Biochemist: A methionine sits at the center of this site, on a helix of a DUF4287 domain-containing protein from Devosia. We have that target and a 76-residue minibinder.

Target: MTFAAYLTNIEKQTGVSPDEFVRLARARGLTAPGTRATAITDWLKSEYGLGHGHAMAIVKLLKDRGVLT

Starting binder: MKKKKKKKKKIIKKLIKKYKKSSKKLKKDIKKVAKADKKGSNYKLGHIPWEILFILASKLDNNQDIIKELKKALKA

Predicted complex (target, then binder):
Amino acid sequence: MTFAAYLTNIEKQTGVSPDEFVRLARARGLTAPGTRATAITDWLKSEYGLGHGHAMAIVKLLKDRGVLT
Amino acid sequence: MKKKKKKKKKIIKKLIKKYKKSSKKLKKDIKKVAKADKKGSNYKLGHIPWEILFILASKLDNNQDIIKELKKALKA
């Protein structure tokens, strides 16, 4: 599954847009320097029921946007 | 059921078994990399653990899709 396909499926599954996930990650303090990928994926699995690949796609989104370092 | 169809179904079952075995290994590797990420040991191998996690998770999802299609073919 491609990155773009992951994002499309995430929005279908959750009703939450990629941009909204970025805002939510910031609001939850999950974009602080040194934040680990597993902290973000644990949040996404717990709150949205995302599978491993879908949750990791959100981590990549945050990295690509420079929000997560 | 034709002889060719029975032979084809046997091959499909073998492929499903192969991809299930690969998926088990991928799940183990994902757990190892996730454990390394929680410890913060992300730069020891020259790759960031999150990048490896995404690659492995994508491969696992591809395997699940292949198994799904093979199961459809088996029941057609």

How do they meet?

Structural biologist: The binder's second helix gathers W50, L53 and F54 around that methionine, target M56. Binder D61 hydrogen-bonds to target Y6, and binder D37, on the first helix, to target A37 and T38. All structures and binding effects here are computed, so experiments might disagree.

Biochemist: In your view, are binder mutations A34→V, D37→Y and S58→E together a gain or a loss?

Structural biologist: Seemingly a loss, by prediction, with no reliable pose. Positions 34 and 58 only graze the target, but D37 makes hydrogen bonds that a bulky tyrosine may be unable to reproduce.

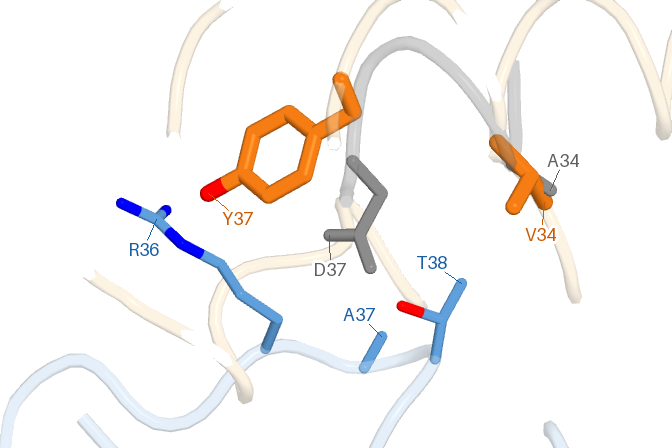
D37→Y and A34→V laid onto the earlier pose near target R36, A37 and T38, with old side chains gray, new ones orange and target residues blue. In every panel, a dashed line is a polar contact in that particular model; a bond that most other predictions lack is treated as absent in the text.

Biochemist: Should K8→P, I30→E, K31→E and A34→F be considered a gain-of-binding mutant?

Structural biologist: Yes, a large predicted gain, and it becomes the current lead. In the first helix, E30 hydrogen-bonds to target H52, which isoleucine's side chain cannot do, and F34 rests against target A37. The pose shifts: binder D37 loses its backbone bonds, while binder L45 reaches target A37 and I40. P8 and E31 make no lasting contact, so E30 and F34 are the likelier contributors, though neither is isolated.

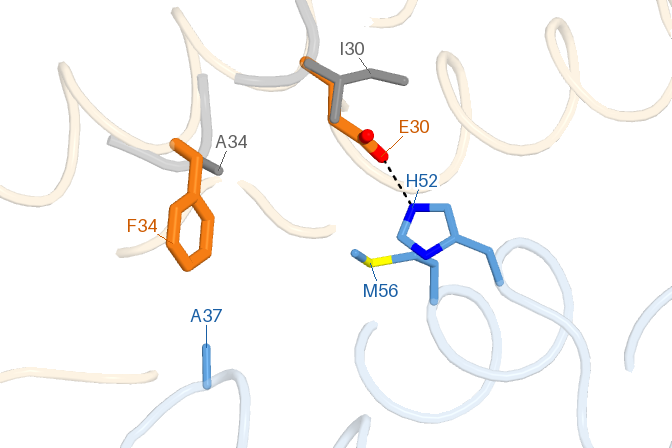
I30→E and A34→F near target A37, H52 and M56, with the old binder laid onto the new pose.

Biochemist: Tell me whether E30→A, Y43→F, W50→V and F54→Y gain or lose affinity.

Structural biologist: They lose a great deal of predicted affinity, and no dependable pose emerges. Alanine cannot hydrogen-bond to target H52. Valine is much smaller than W50, which spreads over target M56, V59, K60 and K63, and tyrosine adds a hydroxyl where F54 meets target F3, Y6 and A57. Any of these could matter.

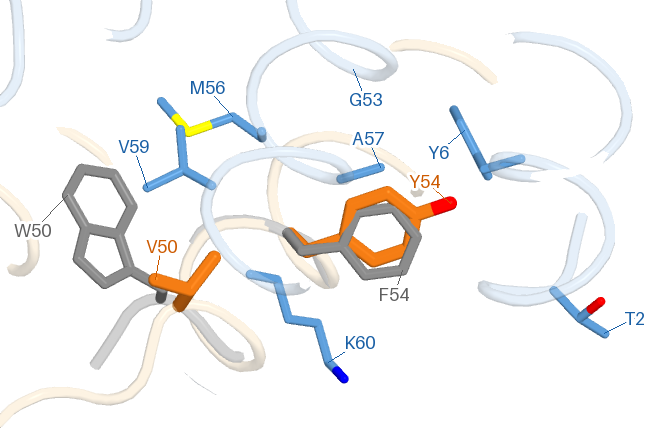
F54→Y and W50→V laid onto the earlier pose near target Y6, M56, V59 and K60.

Biochemist: Are K28→A, G46→S and L60→V a gain or a loss?

Structural biologist: Seemingly a gain in the model, and this mutant is now the current lead, keeping the earlier gain's mutations. In the binder's loop, G46 only brushes the target, whereas S46 lies against target L68 and hydrogen-bonds to the backbone of target T69. Binder Y43 gains a bond to the backbone of target A37, and binder E51 reaches target K63, although L45 leaves target I40. Binder positions 28 and 60 stay off the interface, so I suspect serine is steadying the loop.

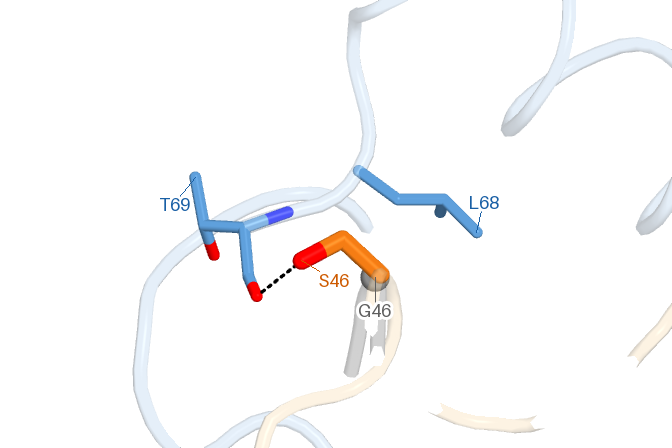
G46→S beside target L68 and T69.

Biochemist: Do K38→T, L45→Q, I48→R and F54→Y count as a gain of binding?

Structural biologist: No, modelled binding falls sharply, in a different pose. Threonine removes a positive charge near target R36, but binder L45's packing on target T35, A37 and L68 disappears, as does I48's backbone bond to target K63. Y54 keeps only target Y6. More polar side chains may suit these greasy contacts poorly.

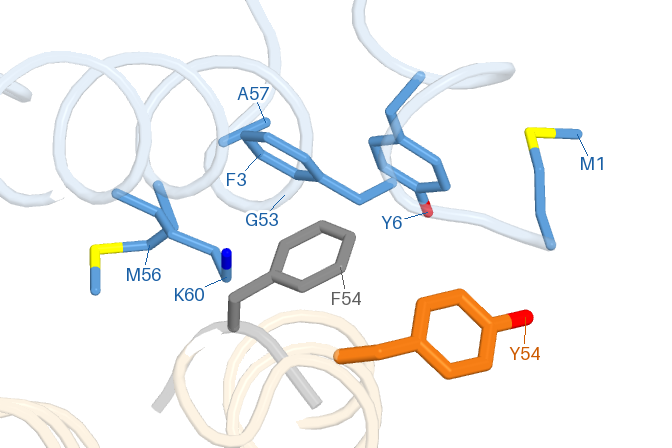
F54→Y near target F3, Y6, M56 and K60.

Biochemist: Do E30→R, Y43→F, L45→E and E51→Q gain or lose affinity?

Structural biologist: They lose heavily in the prediction, leaving the pose uncertain. Arginine reverses the charge facing target H52, phenylalanine lacks Y43's hydrogen-bonding hydroxyl, and glutamate brings charge to L45's nonpolar contacts. Glutamine also cannot form E51's salt bridge with target K63.

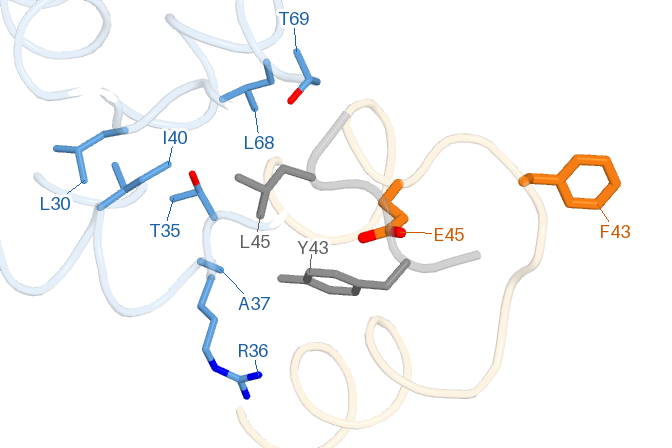
L45→E and Y43→F laid onto the earlier pose near target T35, A37 and L68.

Biochemist: What is your view of I48→Q, W50→F, E51→F and A57→Y: gain or loss?

Structural biologist: Seemingly a large loss, with no trustworthy computed pose. Phenylalanine offers less surface than W50 and none of E51's charge. Binder A57 sits against target M56, where tyrosine may not fit. I48 bonds through its backbone, so glutamine's effect is harder to read.

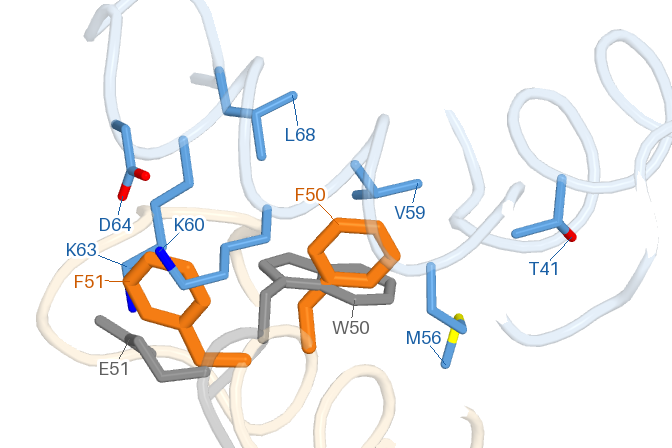
W50→F and E51→F laid onto the earlier pose near target M56, K60 and K63.

Biochemist: Should I12→K, I52→A and K72→E be considered a gain of binding?

Structural biologist: No, predicted binding drops steeply and the model cannot place the binder with confidence. None of these positions steadily touches the target, so contacts don't explain it. Losing the isoleucines might weaken the binder's own fold.

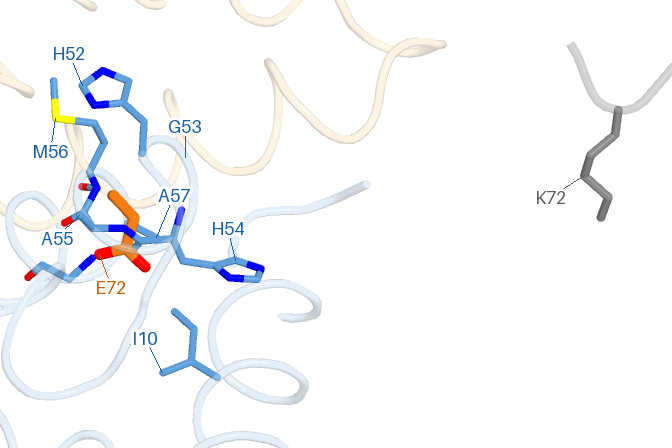
K72→E laid onto the earlier pose, with target H52, M56 and A57 among the residues drawn.

Biochemist: Tell me whether E30→D, Y43→W, W50→F and F54→W gain or lose affinity.

Structural biologist: They are expected to lose a lot, and no credible pose remains. The mutations look conservative, but aspartate has less reach toward target H52, and each ring changes size where it meets the target. Shape may matter as much as chemical class.

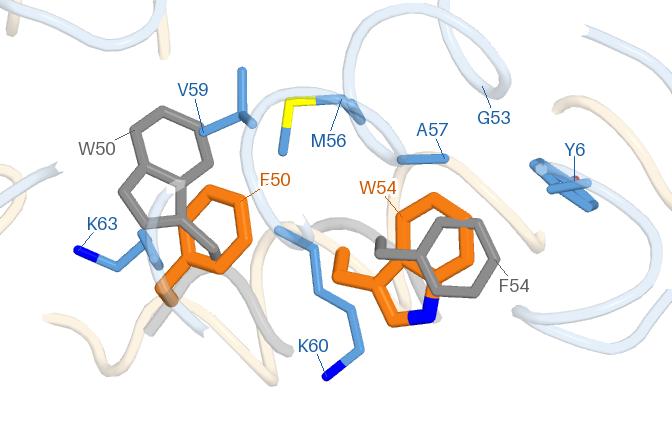
F54→W and W50→F near target Y6, M56, V59 and K60.

Biochemist: Are K6→Y, L26→I, E51→D and L53→I a gain or a loss?

Structural biologist: Seemingly a wash in the prediction, so the current lead stays. D51 trades the salt bridge with target K63 for one with target K60, but approaches the like-charged target D64. I53 rests on target M56, which leucine only skims. These effects may cancel; binder positions 6 and 26 make no regular contact.

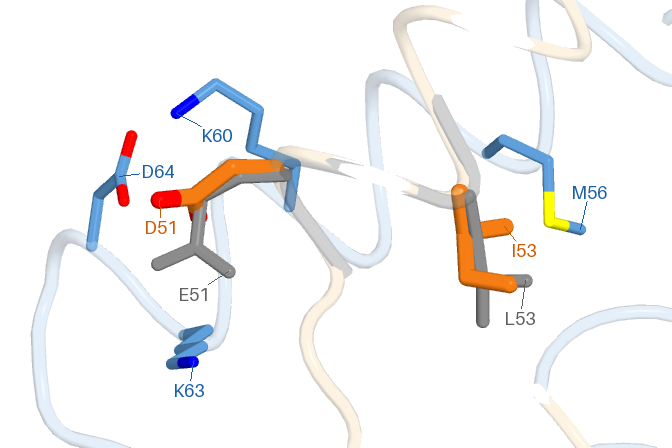
E51→D and L53→I near target M56, K60, K63 and D64.

Biochemist: Would you call E30→R, K44→R, E51→G and F54→Y a gain-of-binding mutant?

Structural biologist: No, it is a severe predicted loss without a reliable pose. The glutamates facing target H52 and K63 both go, and F54 again acquires a hydroxyl. Glycine could also loosen the second helix. Arginine at least keeps the charge of K44, which touches target T69.

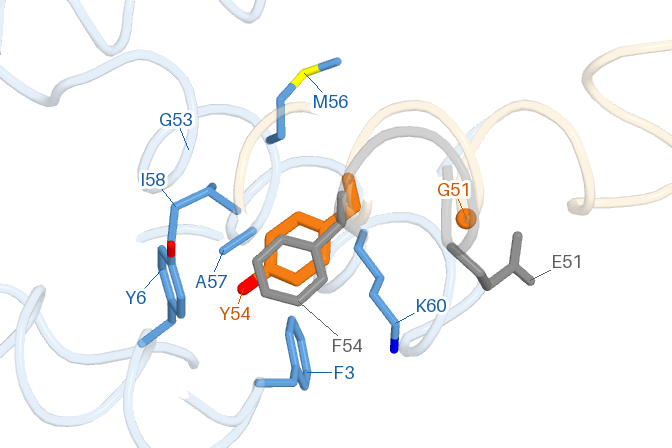
F54→Y and E51→G laid onto the earlier pose near target F3, Y6, M56 and K60.

Biochemist: Do S22→E, S41→G and L70→M gain or lose affinity?

Structural biologist: Neither; computed affinity is about unchanged. These binder positions have no lasting contact with the target before or after, which fits that result.

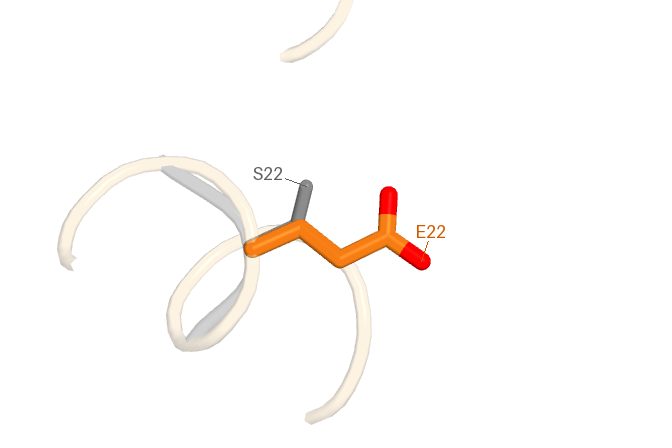
S22→E, with no target residue close enough to be drawn.

Biochemist: How do you judge K44→I, I48→L and A57→V: gain or loss?

Structural biologist: Seemingly a major loss, and the predicted pose is unresolved. K44 and I48 belong to the binder loop that meets target T69 and K63, and their replacements might reshape it. Valine is bulkier than binder A57 against target M56, and less comfortable in a helix.

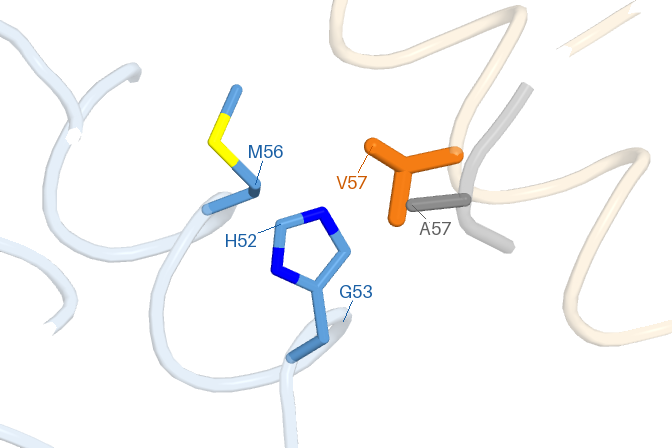
A57→V near target H52, G53 and M56.

Biochemist: Should L45→F, E51→R, F54→M and A57→L be considered a gain of binding?

Structural biologist: No, the model predicts a large loss and finds no convincing pose. Arginine brings positive charge toward target K60 and K63. The others remain hydrophobic, but binder positions 45 and 57 grow while 54 loses its flat ring, so greasiness alone may be insufficient.

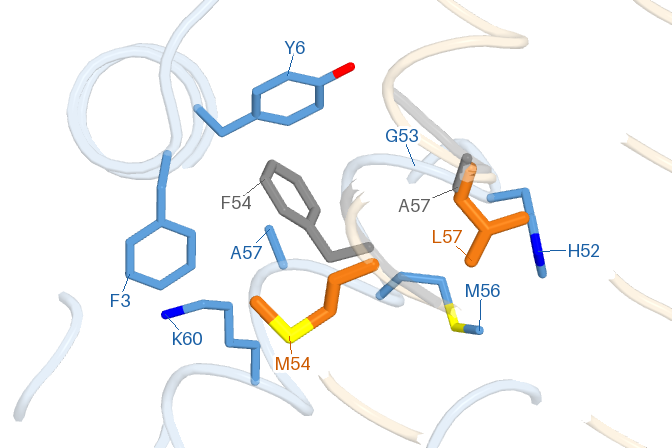
F54→M and A57→L laid onto the earlier pose near target Y6, H52 and M56.

Biochemist: Tell me whether K6→F, A28→K, Y43→K and L53→I gain or lose affinity.

Structural biologist: They lose predicted affinity, and the pose shifts. K43 lacks tyrosine's bond to target A37, and binder L45 comes away from target T35, A37 and L68. Binder K27 and E31 find new contacts, apparently without compensating. L53→I also appears in a neutral mutant, and positions 6 and 28 remain off the interface, so I suspect the loop mutation.

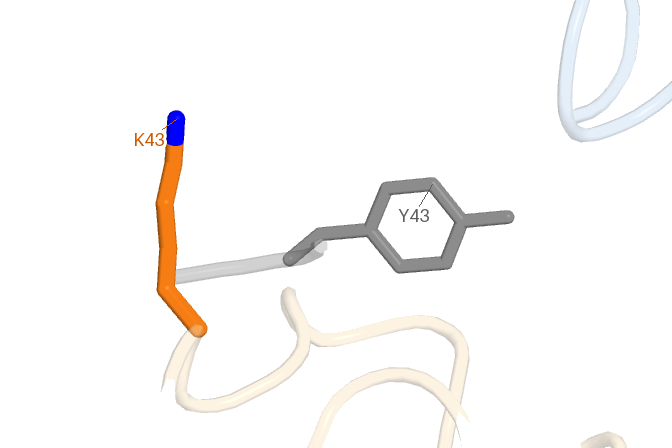
Y43→K with the old binder laid onto the new pose and no target residue close enough to be drawn.

Biochemist: Are K38→D, L45→V, F54→V and D61→Q a gain or a loss?

Structural biologist: Seemingly a big loss, modelled in another pose. Binder D38 forms a salt bridge with target K63, and Q61 exchanges target Y6 for the backbone of target H52. But V45 loses contact, and V54 retains only target Y6. The new polar contacts probably cannot replace so much packing.

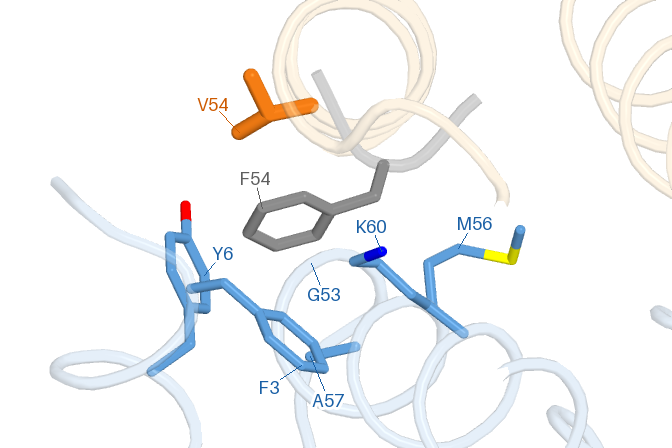
F54→V near target F3, Y6, M56 and K60.

Biochemist: Do S46→T, W50→D and D61→Y make a gain-of-binding mutant?

Structural biologist: No, expected binding is far weaker, with no dependable pose. Aspartate puts a small, charged group where W50 covers target M56 and V59. The other mutations add bulk at the hydrogen bonds to target T69 and Y6, so the blame may be shared.

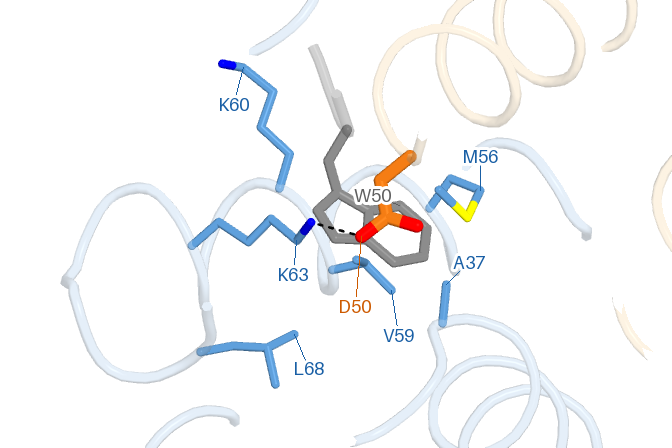
W50→D near target M56, V59, K60 and K63.

Biochemist: Do S46→I, E51→M and L53→Y gain or lose affinity?

Structural biologist: Neither; predicted affinity is about level, although the pose is different. I46 and M51 lose the contacts with target T69 and K63, while Y53 lies across target M56 and K60. The larger ring may compensate in this arrangement.

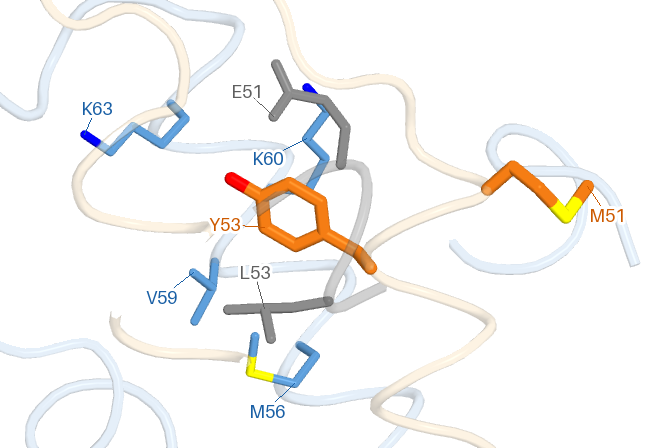
L53→Y and E51→M near target M56, V59, K60 and K63.

Biochemist: Which design is best overall?

Structural biologist: The current lead, carrying K8→P, K28→A, I30→E, K31→E, A34→F, G46→S and L60→V. It is predicted to bind far better than the start, with a confidently modelled interface.

Final binder: MKKKKKKPKKIIKKLIKKYKKSSKKLKADEEKVFKADKKGSNYKLSHIPWEILFILASKVDNNQDIIKELKKALKA

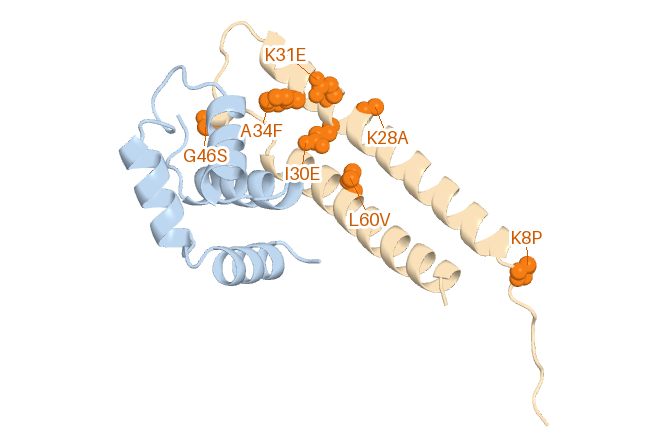
The final complex, with the target pale blue, the binder pale orange and side chains that differ from the start as orange spheres.

Biochemist: What does this target want from a binder?

Structural biologist: The predictions favor an aromatic center: binder W50 over target M56, V59, K60 and K63, and binder F54 against target F3, Y6, M56 and A57, with a small alanine at binder 57. Around it, they favor binder E30 at target H52, F34 and Y43 at target A37, and D61 at target Y6. In the binder's loop, they favor a nonpolar L45 and a small, polar S46 along target L68 and T69. An acid at binder 51 suits the target's lysines, though that position, 46 and 53 allow some variation.

They argue against resizing the central rings or making them polar, replacing L45, enlarging binder 57, putting arginine at 30 or 51, and assuming that residues away from the interface are free to change. Since the mutations come in groups, each preference for a single position remains an inference.